Designing a nanobody against a glutathione S-transferase domain-containing protein

The starting design is a 120-residue nanobody (VHH) directed at a glutathione S-transferase domain-containing protein from Gammaproteobacteria. All structures and outcomes here are computed rather than measured, and real binding may differ.

Target: MAEDAFRARAYIKEGCPFSFKYLVFMAEAKLLDEVEIVRVRDGTREYEATKQELGRHLGKPASFPAVEVEPSRYLTDSDRVIEHFARRHDLRPDDMPVLSLYKATIFPQLLKHHKEKTARQA

Starting design: EVQLVESGGGLVQPGGSLRLSCTTSTSLSSLLLMGWYRQAPGKQRELVASILFDGSTVYADSMKGRFTISRDNARNTVFLEMNNLTTEDTAVYYCNALEFEDGIPLGAYWGQGTQVTVSS

Predicted starting complex, target first:
């Protein structure tokens, strides 16, 4: 079986709870070495250029994480991207304890903080 | 690579107490979602307790009120105090942490586990 070594490229927005969810999954699954991480920071020229380029490939305004999973094939939506990698590696995200803990504890707090300032435990 | 080493397991009678320790090879400030999980024979690994980077704690419902998680940052150690143990608590207990740097997870790490056996 001939194997071409395409390496997925993941565009990660700093401070984004959805980008972090994807990275937690990849770290727990030990798949980080299979992907090139490209970090973008809101408020930079790099972010705006990256957002435009990704939007052209996606056919819609870019959102993060966005991953080139195969040559010229881009996926977005953290759960869709997680499912893509999970399926390829015969993993079940619902059975992954670290990802589950993040989703149950930190992730909701980060979403709530985005809309309003709330201290959940003091 | 972060190393996690559990200790404090052993044989205890029902109603007894144990204190588990997990010592890390790095500062606790570079770790996220530190916690204790356990796995009984024939069962899936399950959360027991976790301490988040802001110091808040999470417990599985069945452990509430009997178990306490805490940390000592100076000693790079996380503890699990277990009280009123029953035979249902017999399992291998694992420490886990997610290493992160500059907002990016670097990897999740597990200790080798420490056996807790509750038997009369």
């Amino acid at each position: 079986m001939a194997e071409d070594a395409f390496r997925a490229r993941a565009y990660i927005k700093e401070g984004c709870p959805f980008s972090f969810k994807y990275l937690v999954f990849m770290a727990e699954a030990k798949l980080l070495d299979e992907v090139e991480i490209v970090r973008v920071r809101d408020g930079t020229r790099e972010y705006e250029a990256t957002k435009q380029e990704l939007g052209r490939h996606l056919g819609k305004p870019a959102s993060f994480p966005a991953v080139e999973v195969e040559p010229s094939r881009y996926l977005t939506d953290s759960d869709r991207v997680i499912e893509h990698f999970a399926r390829r590696h015969d993993l079940r995200p619902d059975d992954m304890p670290v990802l589950s803990l993040y989703k149950a504890t930190i992730f909701p707090q980060l979403l709530k903080h985005h809309k309003e300032k709330t201290a959940r435990q003091a | 690579e972060v190393q996690l080493v559990e200790s404090g397991g052993g044989l205890v009678q029902p109603g007894g107490s144990l204190r588990l320790s997990c010592t890390t090879s790095t500062s606790l400030s570079s770790l996220l979602l530190m916690g204790w999980y356990r796995q009984a024979p024939g069962k899936q690994r399950e959360l027991v307790a976790s301490i988040l980077f802001d110091g808040s704690t999470v417990y599985a419902d069945s452990m509430k009120g009997r178990f306490t998680i805490s940390r000592d940052n100076a000693r790079n150690t996380v503890f699990l105090e277990m009280n009123n143990l029953t035979t249902e608590d017999t399992a291998v207990y694992y420490c886990n942490a997610l290493e992160f740097e500059d907002g990016i997870p670097l990897g999740a790490y597990w200790g080798q586990g420490t056996q807790v056996t509750v038997s009369s």

Residues are numbered sequentially along each chain, not by an antibody scheme. The binder sits on a largely helical, hydrophobic surface. In CDR1, Leu32 rests on target Phe20 and Ile106, and Leu33 on target Leu101, Tyr102 and Ile106. In CDR2, Ser50 meets target Leu101, and Val58 meets target Thr105. CDR3 lays Leu98, Ile104, Pro105 and Ala108 across the target's Phe20 helix and nearby Arg39. Framework residues Tyr37, Leu47 and Trp110 cover target Pro97 and Leu101. Each variant is made from, and compared with, the best design so far, called the baseline.

1. L32E puts an acid in place of the CDR1 leucine lying against target Phe20 and Ile106. For the binder in complex with the target, this is predicted to be an affinity-reducing change. Glutamate finds no lasting partner, and binder Ser50, Ala108 and Trp110 lose packing, although Tyr37 gains target Val98. A charge probably suits this nonpolar patch poorly.

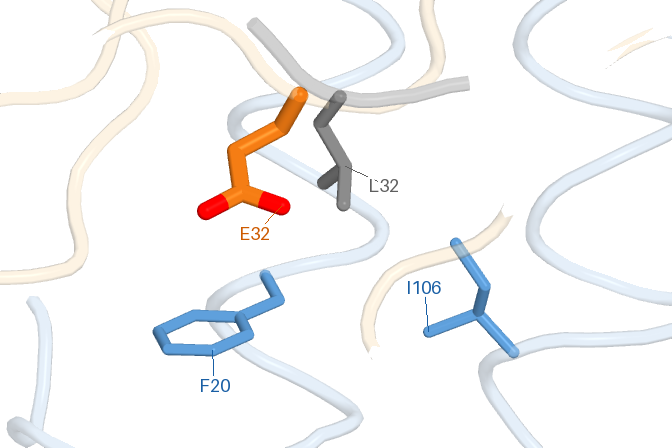
L32E beside target Phe20 and Ile106, with the old side chain gray, the new one orange and target residues blue. The close-ups each come from a single predicted structure, whose polar contacts are dashed; the text goes by what most predictions agree on, which may be fewer bonds.

2. L33R changes the neighboring leucine, which nestles among target Leu101, Tyr102 and Ile106. For this binder, the mutation is expected to hinder binding severely. The variant cannot be placed reliably on the target, plausibly because arginine would bury its charge among hydrophobic side chains.

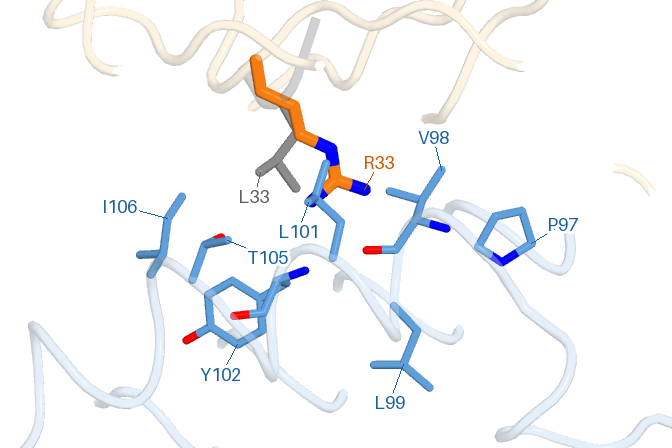
L33R laid onto the earlier design's pose, near target Leu101, Tyr102 and Ile106.

3. L32D and L52M alter the CDR1 leucine on target Phe20 and Ile106 and a CDR2 leucine that grazes target Thr105 and Ile106. The modelled interface is plausibly far less stable, and its geometry is uncertain. The L32E result casts suspicion on the aspartate, but the methionine's share cannot be separated.

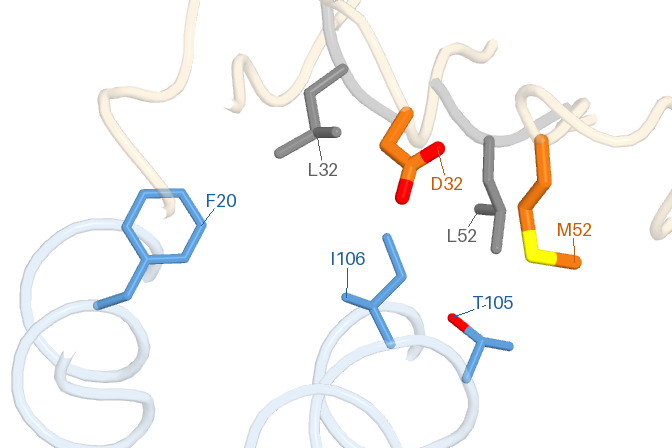
L32D and L52M with target Phe20, Thr105 and Ile106.

4. M34T replaces a CDR1 methionine that has no sustained contact with the target. The variant is predicted to gain affinity and becomes the baseline. Threonine also stays clear of the target, and binder Ser50 loses its contact with target Leu101, so the contacts do not explain the gain. An indirect effect on CDR1 shape is possible.

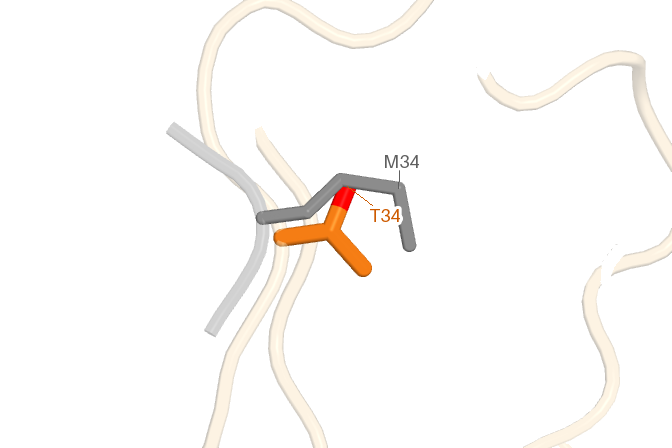
M34T, with no target residue near enough to be drawn.

5. G107H adds a side chain to a CDR3 glycine that brushes target Ala27. In the computed complex, this is a strongly affinity-reducing change. Histidine likewise only brushes that alanine, while binder Val58 gains target Leu101, and neither observation accounts for the loss. The loop may need glycine's small size or backbone freedom.

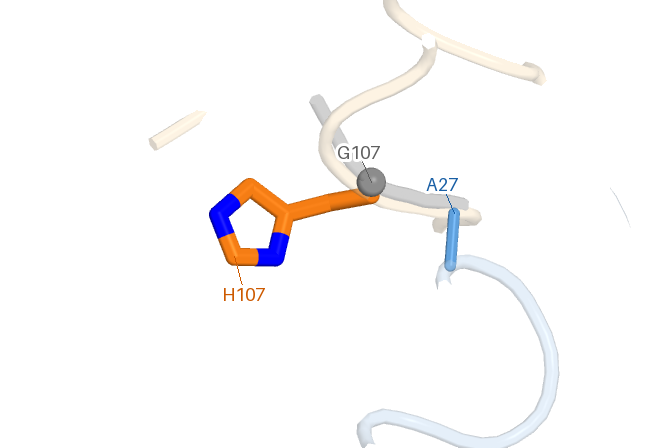
G107H beside target Ala27.

6. L52S and D102L replace the CDR2 leucine, now settled against target Ile106, and a CDR3 aspartate whose backbone hydrogen-bonds to target Arg39. Together they are predicted to hinder binding greatly, and no dependable arrangement emerges. Serine offers less nonpolar surface and leucine removes a negative charge near the arginine; either could be responsible.

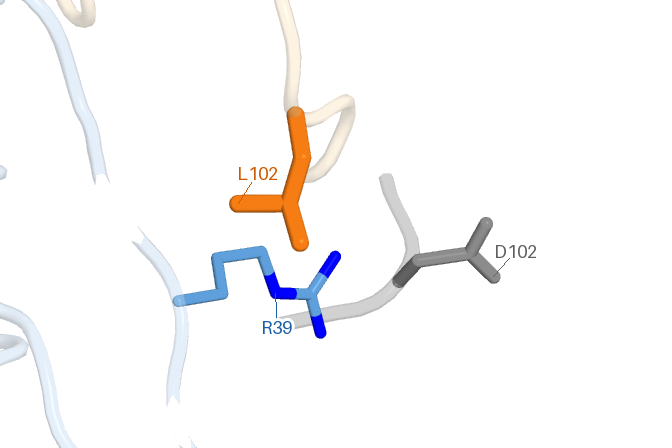
D102L laid onto the earlier design's pose, beside target Arg39.

7. L32S and P105R change the leucine on target Phe20 and Ile106 and the CDR3 proline on target Phe20, Leu23 and Val24. The interface afterward is expected to be much less stable, with the binder's position unresolved. Both mutations bring polar groups to the hydrophobic surface around target Phe20, a likely mismatch on each side.

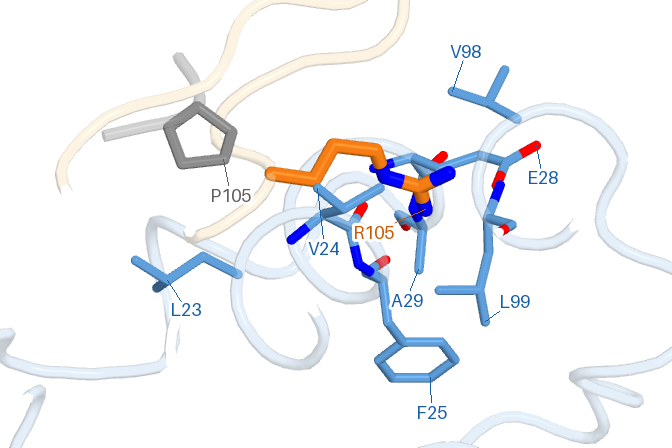
P105R laid onto the earlier design's pose, near target Leu23, Val24 and Glu28.

8. G103M and A108Y enlarge two CDR3 residues. The glycine lightly touches target Phe20, while the alanine leans on target Glu28 and hydrogen-bonds through its backbone to target Lys30. The variant is predicted to lose much of its affinity and has no clear binding mode. Tyrosine may crowd its site, or methionine may distort the loop.

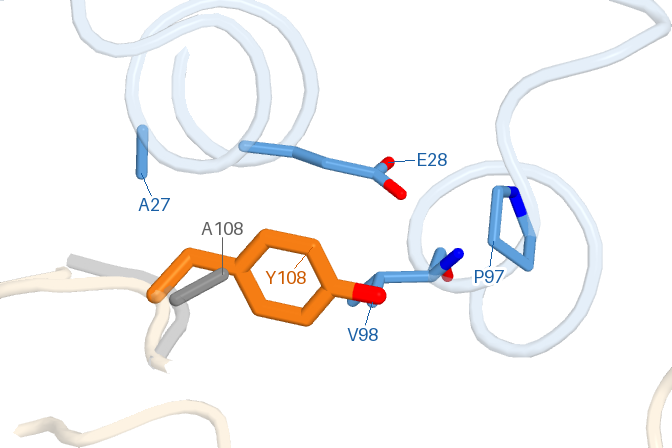
A108Y laid onto the earlier design's pose, among target Ala27, Glu28, Pro97 and Val98.

9. L52W and V58I enlarge the CDR2 residues resting on target Ile106 and Thr105, respectively. For the modelled complex, the pair is a sharply affinity-reducing change, leaving no trustworthy contacts to inspect. Both positions remain hydrophobic, so shape is the likelier problem, perhaps the bulk of tryptophan against the helix.

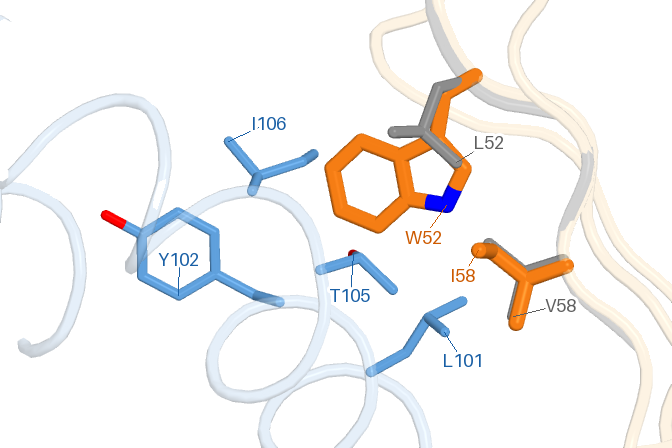
L52W and V58I laid onto the earlier design's pose, with target Leu101, Tyr102, Thr105 and Ile106.

10. I104D puts an acid where a CDR3 isoleucine contacts target Leu23 and Arg39. For this binder, it is predicted to be roughly binding-neutral, and the baseline keeps isoleucine. Aspartate still lies against the arginine and forms a salt bridge with it, but loses the leucine. The charge pairing presumably about offsets the lost hydrophobic contact.

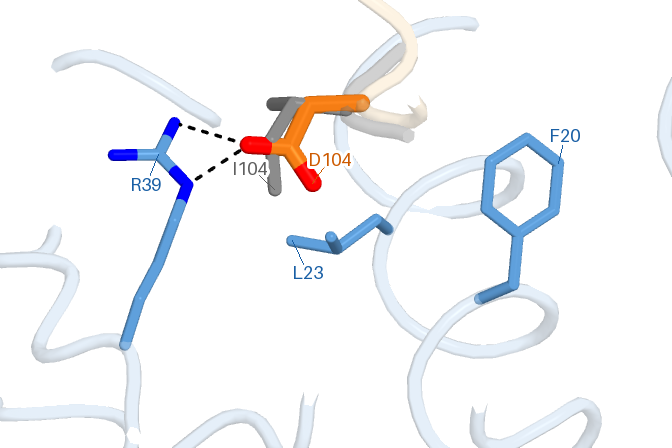
I104D with target Phe20, Leu23 and Arg39.

11. P105V and A108D replace the proline on target Phe20, Leu23 and Val24 and the alanine that meets target Glu28 and Lys30. The computed interface is plausibly far less stable, and the binder has no settled placement. Valine preserves nonpolar character, whereas aspartate could be repelled by target Glu28. That makes A108D the stronger suspect, though the pair cannot prove it.

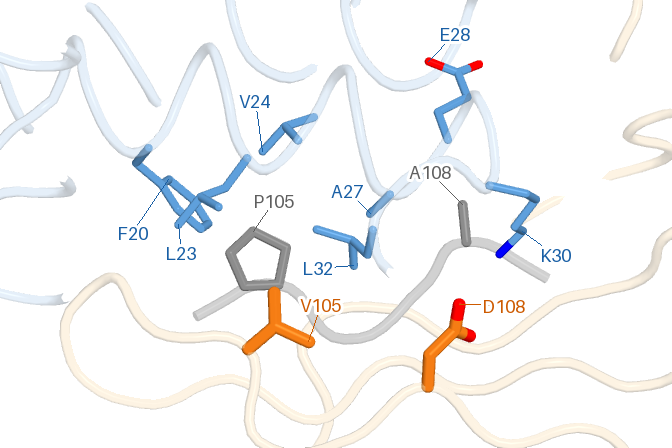
P105V and A108D with target Phe20, Leu23, Val24, Glu28 and Lys30.

12. L52Y and L98Y substitute tyrosines for the CDR2 leucine on target Ile106 and the CDR3 leucine on target Val24 and Val98. The variant is expected to lose a great deal of affinity, and how it would sit is unclear. A rigid ring with a hydroxyl may not fit one or both spaces that leucine fills.

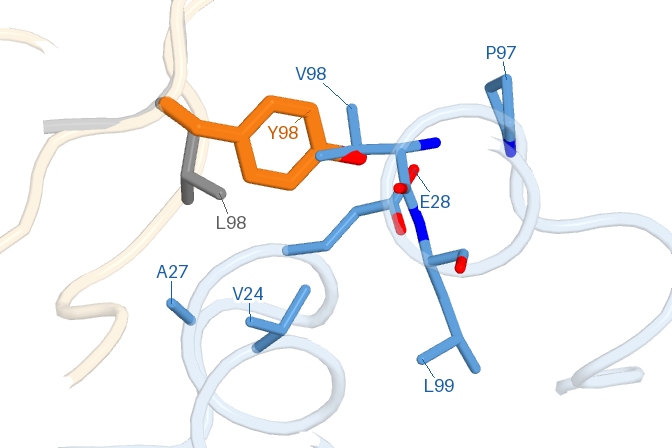
L98Y laid onto the earlier design's pose, near target Val24, Glu28 and Val98.

13. L98F and L106F change that same CDR3 leucine on target Val24 and Val98, plus another that skims target Ala27 and target Leu32. This is predicted to be a heavily affinity-reducing change, with no well-defined complex. Both aromatic substitutions at binder position 98 accompany large losses, which suggests limited room, although neither is tested alone.

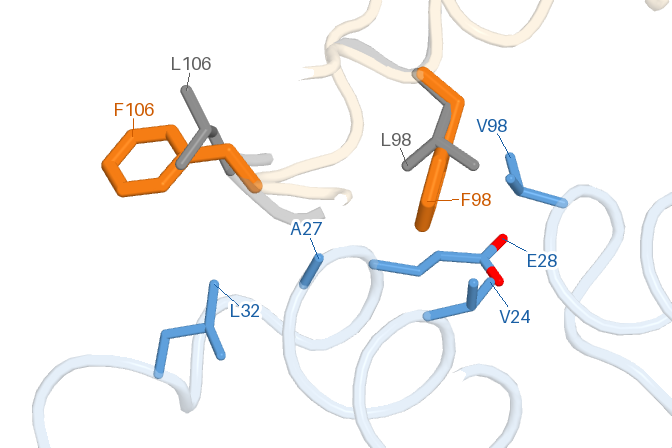
L98F and L106F laid onto the earlier design's pose, with target Val24, Ala27, Leu32 and Val98.

14. F53I and A108V replace a CDR2 phenylalanine with no persistent target contact and the alanine at target Glu28 and Lys30. The pair is predicted to help binding, and both mutations enter the baseline. Val108 keeps the alanine's contacts and adds target Ala27 and Val98. Ile53 stays off the target, and binder Tyr37 loses a hydrogen bond to the backbone of target Pro97. Valine plausibly fills spare space, but F53I may contribute indirectly.

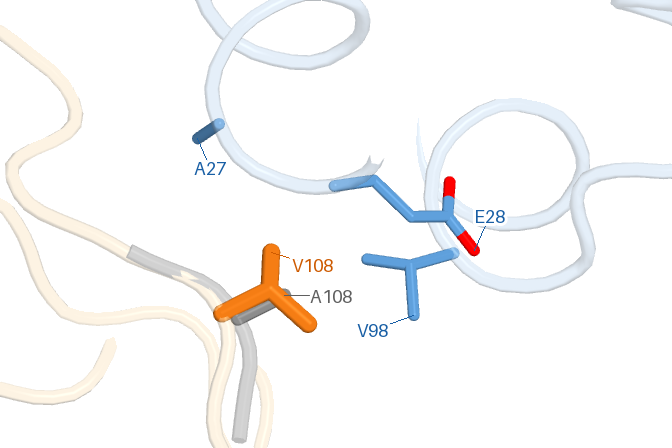
A108V among target Ala27, Glu28 and Val98.

15. G103N and P105S put polar residues in place of the glycine near target Phe20 and the proline on target Phe20, Leu23 and Val24. The interface is predicted to be much less stable, and its contacts cannot be assigned. Serine probably covers the hydrophobic patch poorly, and losing glycine may also disturb the loop.

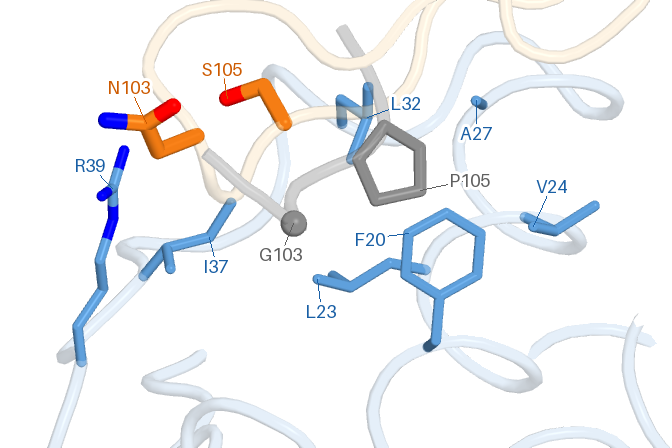
G103N and P105S with target Phe20, Leu23, Val24 and Arg39.

16. E101G and P105V remove a CDR3 glutamate that lacks a regular target partner and again replace the proline on target Phe20, Leu23 and Val24. The variant is expected to gain affinity and becomes the baseline. Val105 keeps the proline's partners. Binder Gly103 gains a backbone-to-backbone hydrogen bond with target Gly15, Ile104 reaches target Ile12, and Leu52 settles on target Thr105. In exchange, binder Leu98 loses target Val98, and Val108 loses its hydrogen bond to target Lys30. A freer CDR3 may seat itself better, though neither mutation can be credited alone. Valine's acceptance here also strengthens the case against A108D in variant 11.

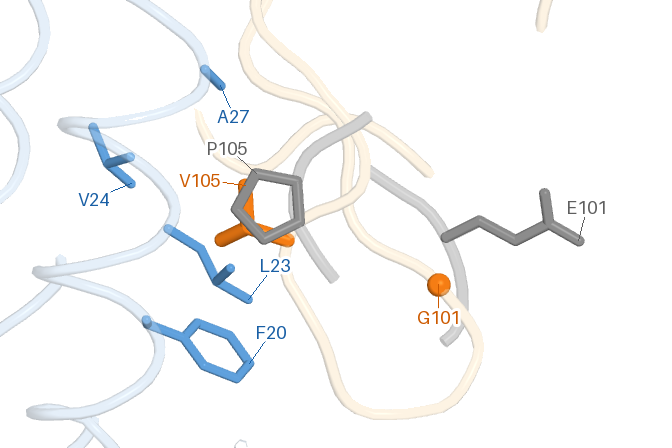
E101G and P105V with target Phe20, Leu23, Val24 and Ala27.

17. D102K and G107Y change the aspartate that now holds target Arg39 by a salt bridge and a backbone hydrogen bond, and the glycine just reaching target Ala27 and target Leu32. For the modelled complex, this is a strongly affinity-reducing change, and no reliable fit is found. Lysine may repel the arginine, while G107H suggests that a ring at position 107 could be damaging by itself.

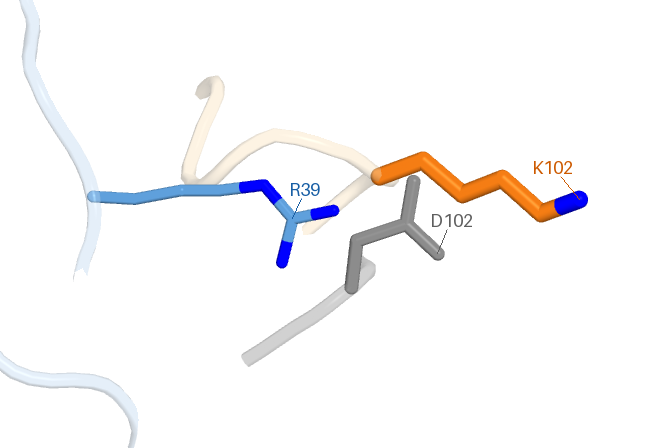
D102K beside target Arg39.

The best design is variant 16, which carries M34T, F53I, E101G, P105V and A108V. It is predicted to bind far better than the starting design, and its interface is modelled with confidence.

Final design: EVQLVESGGGLVQPGGSLRLSCTTSTSLSSLLLTGWYRQAPGKQRELVASILIDGSTVYADSMKGRFTISRDNARNTVFLEMNNLTTEDTAVYYCNALEFGDGIVLGVYWGQGTQVTVSS

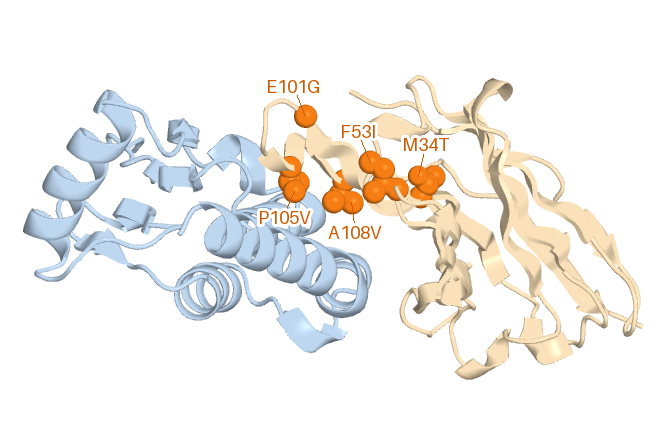
The whole final complex, with the target pale blue, the binder pale orange and side chains that differ from the start as orange spheres.

The predictions favor a binder that covers this target's helices with moderately sized aliphatic side chains. Binder Leu32 and Leu33 carry the patch formed by target Phe20, Leu101, Tyr102 and Ile106, supported by binder Leu52 and Val58 and by the framework's Tyr37, Leu47 and Trp110. In CDR3, Leu98 suits target Val24, valine or proline at 105 suits target Phe20, Leu23 and Val24, and Val108 fits among target Ala27, Glu28 and Val98.

Around this core, the favored polar links join binder Asp102 to target Arg39, binder Gly103 to target Gly15, and binder Asp54 to target Gln109. Binder position 104 accepts isoleucine or aspartate, and 107 is best left as glycine. The predictions argue against charge at binder positions 32 and 33. On the weaker evidence of paired mutations, they also disfavor polar residues at 105, an acid at 108, replacing Asp102 or Gly103, and aromatic rings at 52, 98 or 108.